Scientist: The target is thioredoxin from Bacteria candidate phyla. Its sequence is: MSVLHIESTEQFKTQVLESDTLSVIDFRAEWCGPCRMLGPIMEELAVDNAGKAVQIVKINVDEQPALAGSFGVSSIPAVFFVKGGKVVDAMVGAMPKNMFQAKIDQHAGAAEQKAAA
The starting binder, a minibinder of 80 residues, is: SLDDKEIKRLSKEFVDKEEALVKEGKDEEAIKLAKDFRKDLKKRFKNKFGETQGYQALSYVYLLTGDKEKAIKYLDKLNQ

Predicted structure:
């Protein structure tokens, strides 16, 4: 199962920013009721996308306030899609599983190469 | 406080503008906007909250434009 719990900024840098894998980053907290609805959805996405170059990443905003701030997180749940050290998409709020899957399909299978310089 | 409320309002406006510029492929303009935003917060508010928001703005624009090294640089400043 490709679920990564971020426990330090150093881990985030090496396992997310330096990774070639699409990271689906779920910013959450214990006090966030709607975040509990996303927990099962994120686990299902990890199972459904097993074997693909995709990882689910969970970041607790109380434990990692610098990371939350660096992503401009103003409300949670917030989900960011990061590939190649770049934010390629984002979704704020609890959304149905199929909306997250559509974003995964868009970004995991079609790595954007700059067509023009 | 009134300053904090104004900084939060400006920060939301900034984030919306950054995302729009990057989606239009205007990366250099987005970077300039982030640098100007940090400079403006520093000049107008001269406090720790403004300094933090400025570093967050720079970290974010470099995450949006894919400059991993600079994104890490400003993330490190926040983690100190």
């Amino acid at each position: 199962m490709s679920v990564l719990h971020i426990e330090s900024t150093e881990q985030f840098k090496t396992q997310v920013l330096e990774s070639d894998t699409l990271s689906v980053i779920d910013f959450r907290a214990e006090w966030c009721g709607p975040c509990r609805m996303l927990g099962p959805i994120m686990e299902e996405l990890a199972v459904d996308n097993a074997g693909k170059a995709v990882q689910i990443v969970k970041i607790n905003v109380d434990e990692q306030p610098a990371l939350a701030g660096s992503f401009g997180v103003s409300s949670i749940p917030a989900v960011f899609f990061v590939k190649g050290g770049k934010v390629v998409d984002a979704m704020v709020g609890a959304m149905p599983k199929n909306m997250f899957q559509a974003k995964i399909d868009q970004h995991a299978g079609a790595a954007e190469q700059k067509a023009a310089a | 406080s009134l300053d904090d409320k104004e900084i939060k309002r400006l920060s939301k406006e900034f984030v919306d503008k950054e995302e729009a510029l990057v989606k239009e492929g205007k990366d250099e303009e987005a970077i300039k906007l982030a640098k100007d935003f940090r400079k403006d917060l520093k000049k107008r508010f001269k406090n720790k909250f403004g300094e933090t928001q400025g570093y967050q703005a720079l970290s974010y624009v470099y995450l949006l434009t894919g400059d991993k090294e600079k994104a890490i640089k400003y993330l490190d400043k926040l983690n100190q």
Both the structures and the outcomes discussed here are computed from modelled interfaces, not measured. The first mutation is Asp76Tyr, in the binder's last helix, helix 4. How does that mutant fare?

Colleague: It is predicted to be harmful, scoring below the starting design, which stays the running best. Tyrosine replaces a small, negatively charged side chain with a large aromatic one. Neither protein has a docked arrangement the model is sure of, so there are no trustworthy contacts to explain the drop.

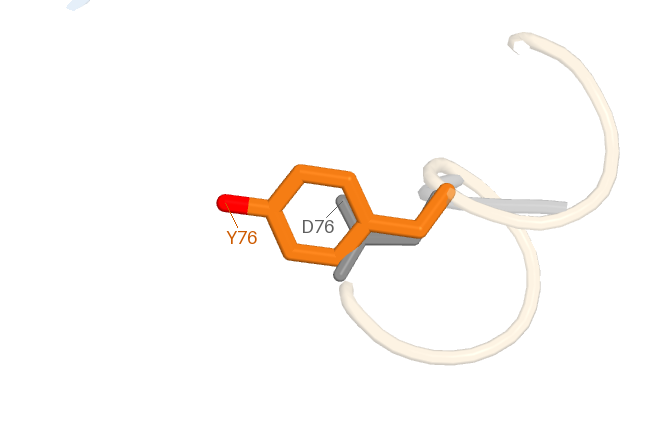
Close-up of Asp76Tyr, with the old side chain in gray and the new one in orange; target residues would be blue, but none is close enough to be drawn. The close-ups each come from a single predicted structure, whose polar contacts are dashed; the discussion ignores those that don't recur across predictions.

Scientist: Next door, Leu75Tyr is tried on that same starting design. Does an aromatic ring do anything at this position?

Colleague: This one also scores below the running best, so Leu75 stays. The mutation trades a greasy, branched side chain for a larger ring with a polar hydroxyl. Again the modelled placement is uncertain both before and after, and the contacts leave the result unexplained.

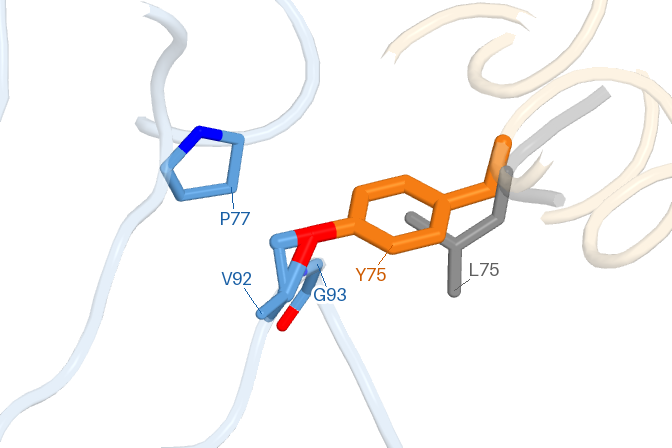
Close-up of Leu75Tyr, with target residues Pro77, Val92 and Gly93 drawn.

Scientist: Now helix 3. Gln56Glu keeps the side chain almost the same size but gives it a negative charge. What happens?

Colleague: That mutation is predicted to be very helpful, and the mutant becomes the running best. A confident pose now appears, with the binder's Glu56 resting against the target's Gly69. Glycine has no side chain to pair with a charge, so this contact alone doesn't show why the acid helps so much. What can be said is that the gain comes from a single mutation, nearly neutral in size.

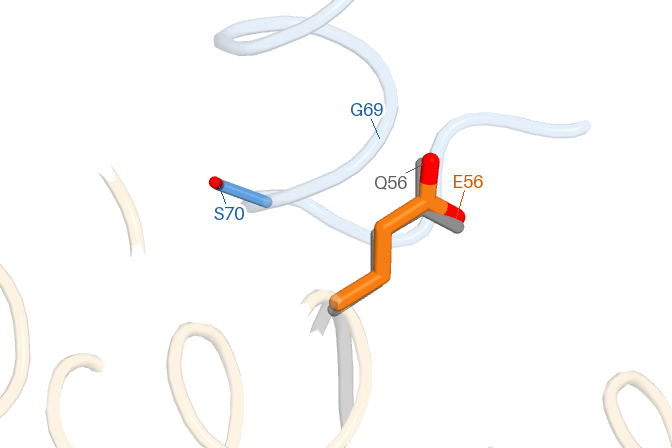
Close-up of Gln56Glu, with target residues Gly69 and Ser70 drawn.

Scientist: With Glu56 in place, Leu63Tyr is tried further along helix 3. Is there room for a bigger side chain?

Colleague: The mutant scores below the running best, so Leu63 is kept. In the running best, Leu63 lies against the target's Ser70 and Phe71, and its backbone hydrogen-bonds with the backbone of the target's Val87. With tyrosine, the model docks the binder differently, and residue 63 sits against the target's Met37 instead. Tyrosine's extra bulk may be hard to fit in the original arrangement.

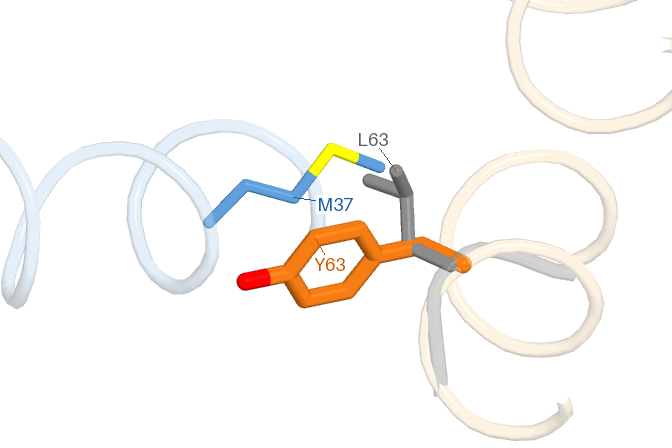
Close-up of Leu63Tyr, with target residue Met37 drawn.

Scientist: One turn earlier in helix 3 is a tyrosine the binder already has. What does Tyr60Leu do to the running best?

Colleague: It is predicted to be very harmful, and Tyr60 stays. The tyrosine covers the target's Ser70, Phe71 and Phe80. Once leucine replaces it, the model no longer settles on a confident pose. Leucine is still greasy but smaller, so a likely reason is that it covers less of this surface in this version of the binder.

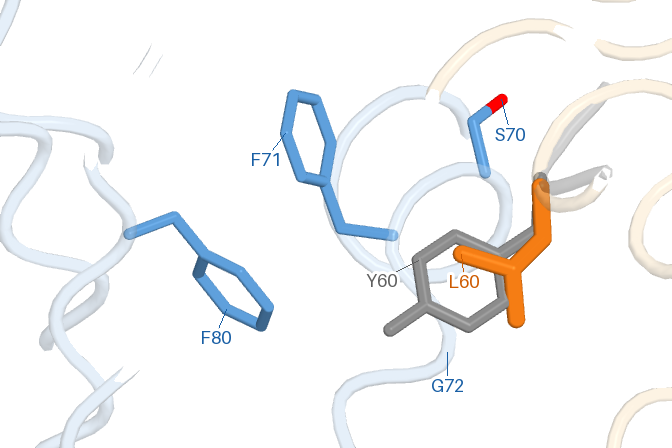
Close-up of Tyr60Leu, with target residues Ser70, Phe71, Gly72 and Phe80 drawn.

Scientist: Suppose Tyr60Leu is combined with Gln53Lys, which adds a positive charge earlier in the same helix. Does the pair do any better?

Colleague: The pair is again predicted to be very harmful, and the running best doesn't change. Gln53 has no steady contact with the target, while Tyr60 has the contacts just described. Both positions lose their confident placement in the double mutant. Tyr60Leu is harmful by itself here, so the pair shows only that Lys53 doesn't rescue it, not what Lys53 does alone.

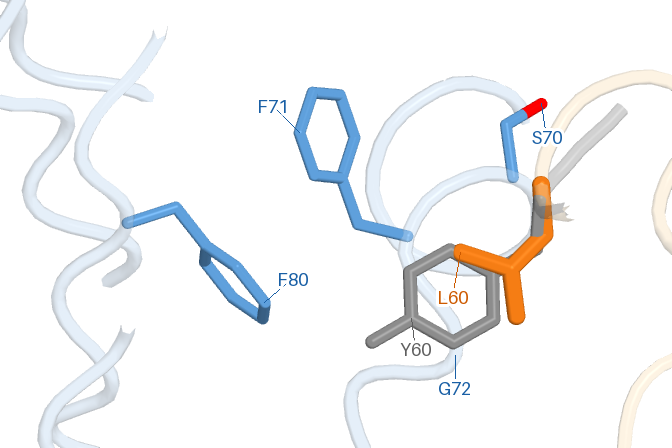
Close-up of Tyr60Leu from the double mutant, with target residues Ser70, Phe71, Gly72 and Phe80 drawn.

Scientist: Back in helix 4, Ile72Val trims the side chain by a single carbon. Can the running best tolerate that?

Colleague: Not according to the model: the mutant scores far below the running best, and Ile72 remains. This isoleucine packs against the target's Lys13 and Leu17, touching the greasy part of one and presumably the carbon chain of the other. Valine is equally nonpolar but shorter, and the confident pose is gone. The lost reach is a plausible cause, though a large drop from so small a change deserves some caution.

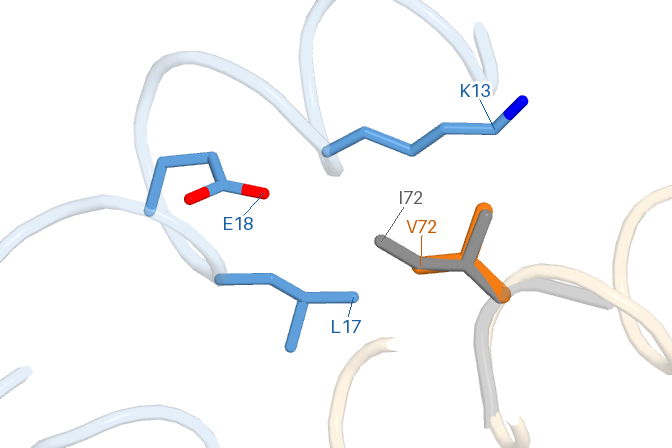
Close-up of Ile72Val, with target residues Lys13, Leu17 and Glu18 drawn.

Scientist: Two neighbors in helix 4 change together next: Leu75Phe and Asp76Gly. How does this double mutant do?

Colleague: It is predicted to be very harmful, so both original residues stay. Leu75 sits against the target's Thr9, Ala66 and Leu67, and Asp76 forms a salt bridge with the target's Lys13. The model finds no confident placement for the double mutant. Glycine has no side chain and cannot keep that salt bridge, which probably hurts, but the effect of phenylalanine at 75 can't be separated from it.

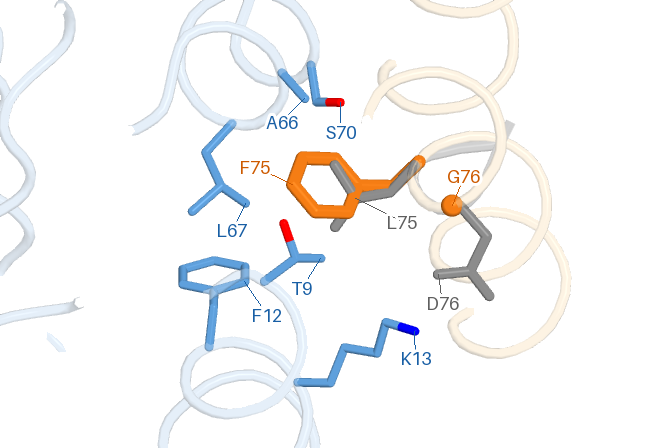
Close-up of Leu75Phe and Asp76Gly, with target residues Thr9, Phe12, Lys13, Ala66, Leu67 and Ser70 drawn.

Scientist: Lys68Phe, near the start of helix 4, swaps a charged side chain for an aromatic one. Does the extra grease pay off?

Colleague: No, the mutant scores far below the running best, and Lys68 is retained. The lysine does two jobs: it lies along the target's Leu17 and forms a salt bridge with the target's Glu18. Phenylalanine could in principle satisfy the leucine, but it has no charge to offer the glutamate. That loss may be why the confident pose disappears.

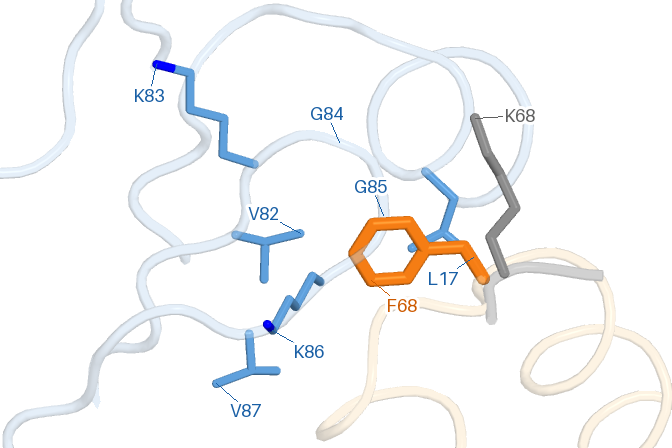
Close-up of Lys68Phe, with target residues Leu17, Val82, Lys83, Gly84, Gly85, Lys86 and Val87 drawn.

Scientist: The next mutant carries Glu18Asn in the binder's helix 1 and Ser59Ala in helix 3. What is the verdict on the pair?

Colleague: The pair is predicted to be helpful, and with Asn18 and Ala59 added to Glu56, it becomes the running best. The binder's residue 18 has no steady target contact before or after. Ser59 gives up a hydrogen bond to the target's Ser70, and Ala59 only grazes that residue. Elsewhere, the binder's Val15 and Tyr60 now reach the target's Gly72, and Leu75 moves onto Phe12 while leaving Thr9 and Ala66. Leu63 also loses Ser70. The interface seems to have shifted slightly, but the contacts don't say which mutation deserves the credit.

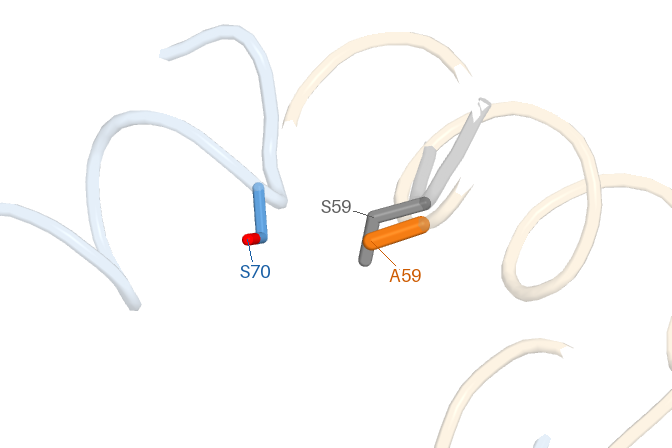
Close-up of Ser59Ala, with target residue Ser70 drawn.

Scientist: On this new background, Tyr60Glu and Ile72Lys put charges at two positions that touch the target. What does the model make of them?

Colleague: Together they are predicted to be very harmful, and neither is kept. Tyr60 now covers the target's Ser70, Phe71 and Gly72, while Ile72 rests on the target's Lys13. The double mutant has no confident pose. Glutamate is a poor match for greasy Phe71, and a lysine at 72 would bring a second positive charge near Lys13. Either could be at fault, and the pair can't tell them apart.

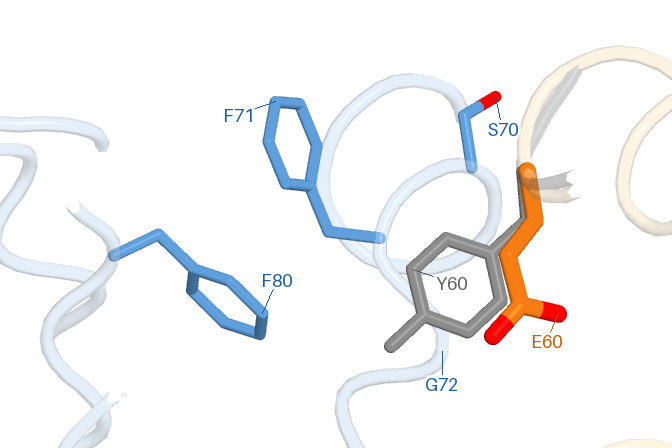
Close-up of Tyr60Glu, with target residues Ser70, Phe71, Gly72 and Phe80 drawn.

Scientist: Tyr60Leu can now be tested again, this time with Asn18 and Ala59 present. Does the background matter?

Colleague: It appears to. Here the mutation is predicted to be harmless, scoring about level with the running best, which keeps Tyr60. Leu60 still packs on the target's Ser70 and Phe71, and its backbone gains a hydrogen bond with the backbone of Ser70, though contact with Gly72 is lost. Ala59 and Leu63 also press on Ser70, while the binder's Asp76 ends up near the target's Glu10, a like charge. An aromatic ring is therefore not strictly required at 60; a greasy side chain can be enough, depending on the rest of the binder.

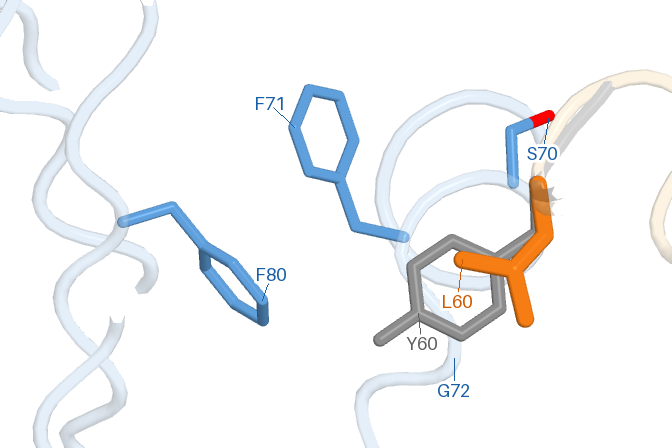
Close-up of Tyr60Leu in the newer background, with target residues Ser70, Phe71, Gly72 and Phe80 drawn.

Scientist: Leu63Met keeps position 63 greasy and similar in size. Is that a safe swap?

Colleague: It is predicted to be very harmful, so Leu63 stays. In the running best, Leu63 packs on the target's Phe71, and its backbone still bonds with that of Val87. Methionine is nonpolar too, but its chain is unbranched and more flexible, which may suit this spot less well. The confident pose is lost, so no new contacts can be read to test that idea.

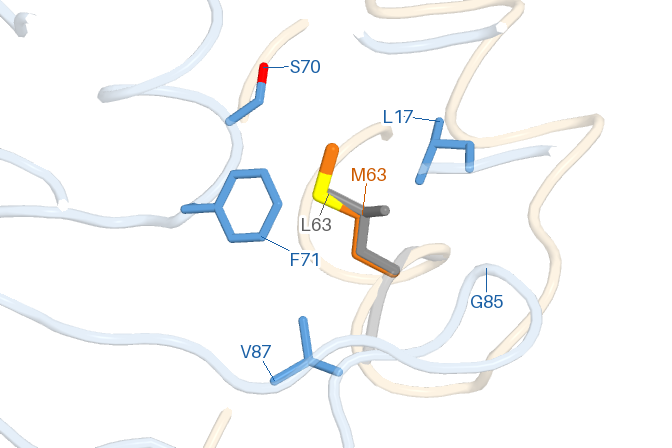
Close-up of Leu63Met, with target residues Leu17, Ser70, Phe71, Gly85 and Val87 drawn.

Scientist: Near the end of helix 4, Asp76Glu keeps the negative charge on a longer side chain, and Asn79Arg adds a positive one. How does the combination score?

Colleague: Far below the running best, so Asp76 and Asn79 both remain. Asp76 forms the salt bridge with the target's Lys13, while Asn79 makes only a marginal contact with Thr9. With both changed, the model has no confident pose. Glutamate could still attract Lys13, so charge alone doesn't account for the result. Arginine's size or charge may contribute, but the two mutations come as a pair.

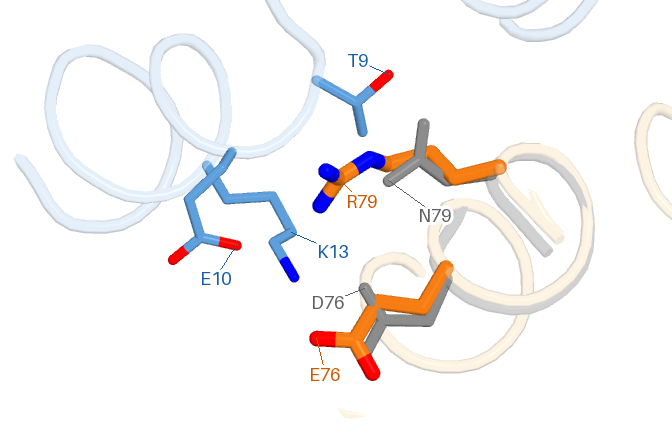
Close-up of Asn79Arg and Asp76Glu, with target residues Thr9, Glu10 and Lys13 drawn.

Scientist: Back to position 63, this time with Leu63Ile. It has the same atoms, only branched differently. Does that matter?

Colleague: The model says it matters a great deal: the mutation is predicted to be very harmful, and leucine holds its place. The contacts at stake are again the target's Phe71 and the backbone bond with Val87. Since isoleucine is just as greasy and just as large, the shape of the side chain is the likeliest difference. The confident pose vanishes here too.

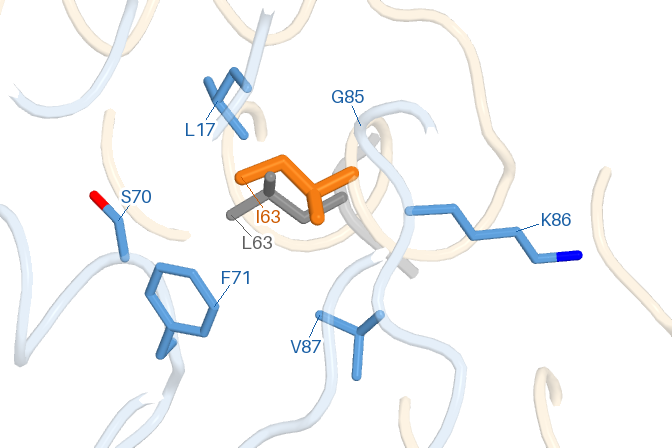
Close-up of Leu63Ile, with target residues Leu17, Ser70, Phe71, Gly85, Lys86 and Val87 drawn.

Scientist: Gln53Lys has only been seen alongside Tyr60Leu. What does it do alone, with Tyr60 intact?

Colleague: Alone it is predicted to be helpful, and Lys53 joins Asn18, Glu56 and Ala59 in the running best. Residue 53 makes no steady contact with the target either way. The one listed change is that the binder's Glu56 now packs on the target's Ser70 as well as Gly69. So any benefit looks indirect, and the contacts don't establish how the new positive charge brings it about.

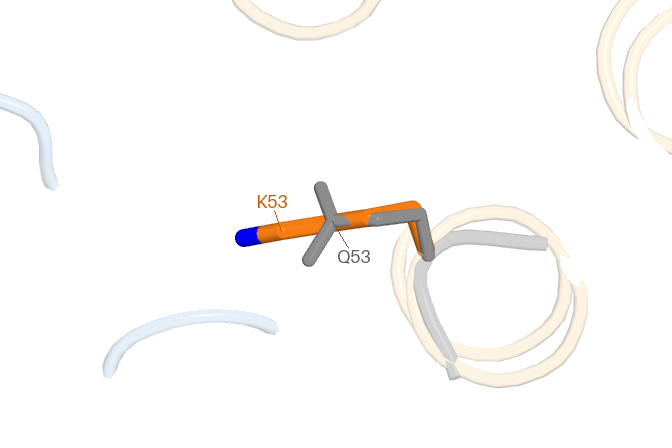
Close-up of Gln53Lys; no target residue is close enough to be drawn.

Scientist: Leu78Phe enlarges a greasy side chain near the end of helix 4. Does the target have space for it?

Colleague: Seemingly not without a cost, because the mutant scores far below the running best and Leu78 is kept. Both leucine and phenylalanine pack on the target's Ala66, so the local contact survives. Ile72 even gains Leu17, but the binder's Val15 lets go of Gly72 and Lys68 lets go of Gly85. The larger ring may push the binder slightly out of place, though these modest shifts don't fully explain so large a drop.

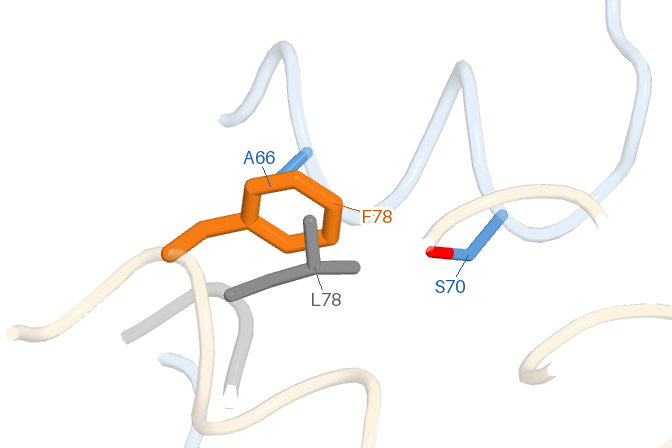
Close-up of Leu78Phe, with target residues Ala66 and Ser70 drawn.

Scientist: Another pair in helix 3: Glu56Asp, which shortens the acid, and Leu63Phe, which brings in a ring. Where does this mutant land?

Colleague: It is predicted to be very harmful and leaves the running best as it is. Glu56 packs on the target's Gly69 and Ser70; Leu63 covers Phe71 and has its backbone bond with Val87. Neither position keeps a confident placement. Aspartate has less reach, and phenylalanine has more bulk, so both are suspects and neither is proven.

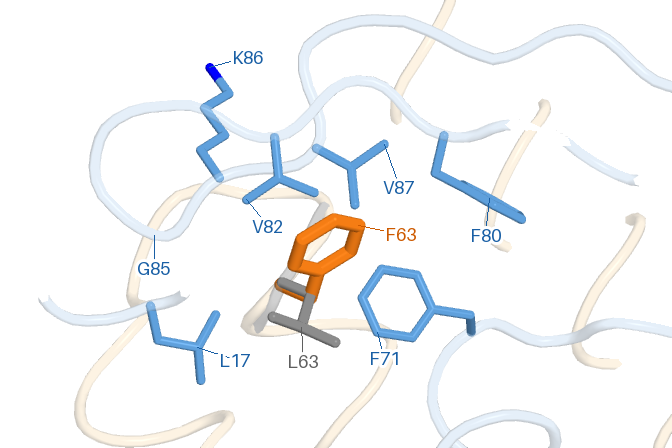
Close-up of Leu63Phe, with target residues Leu17, Phe71, Phe80, Val82, Gly85, Lys86 and Val87 drawn.

Scientist: So which design finishes on top, and what does this target want from a binder?

Colleague: The overall best is the mutant with Glu18Asn, Gln53Lys, Gln56Glu and Ser59Ala, predicted to be far better than the start. Its sequence is: SLDDKEIKRLSKEFVDKNEALVKEGKDEEAIKLAKDFRKDLKKRFKNKFGETKGYEALAYVYLLTGDKEKAIKYLDKLNQ

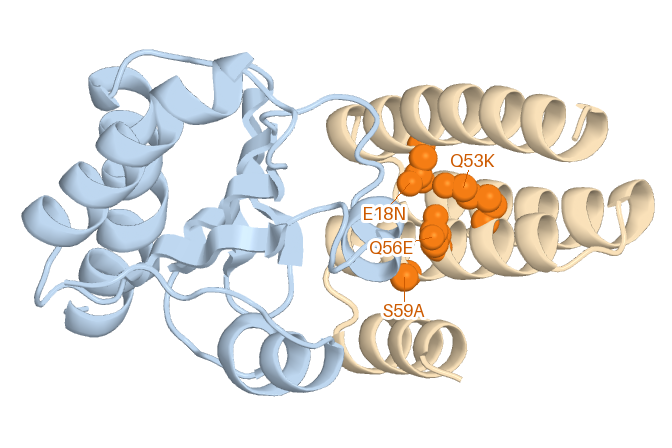
The whole final complex, with the target in pale blue, the binder in pale orange, and the side chains that differ from the start as orange spheres.

The predictions favor a greasy face on helices 3 and 4, set against the target's Phe12, Leu17, Ala66 and Phe71, with charges placed at its rim. Position 63 is the strictest: keep leucine, since tyrosine, methionine and isoleucine each score lower alone, and phenylalanine fails in a pair. Position 60 needs a greasy side chain over Ser70 and Phe71. Tyrosine is the safer choice, because leucine matches it only in the later background.

In helix 4, isoleucine at 72 suits Lys13 better than the shorter valine, and leucine at 78 suits Ala66 better than phenylalanine. Leucine at 75 is the sensible default, though its confident-pose test came with a second mutation. Lys68 is worth keeping for its mix of greasy chain and positive charge. Asp76 pairs with the target's Lys13, so an acid there makes sense, but the evidence against glycine and glutamate comes only from pairs.

Glu56 brings the largest single gain, and Lys53 adds to it without touching the target, both for reasons the contacts leave open. Asn18 and Ala59 help as a pair. What to avoid, then, is extra bulk at 63 or 78, trimming at 72, and losing the charge at 68. Putting charges at 60 and 72 together also looks unwise.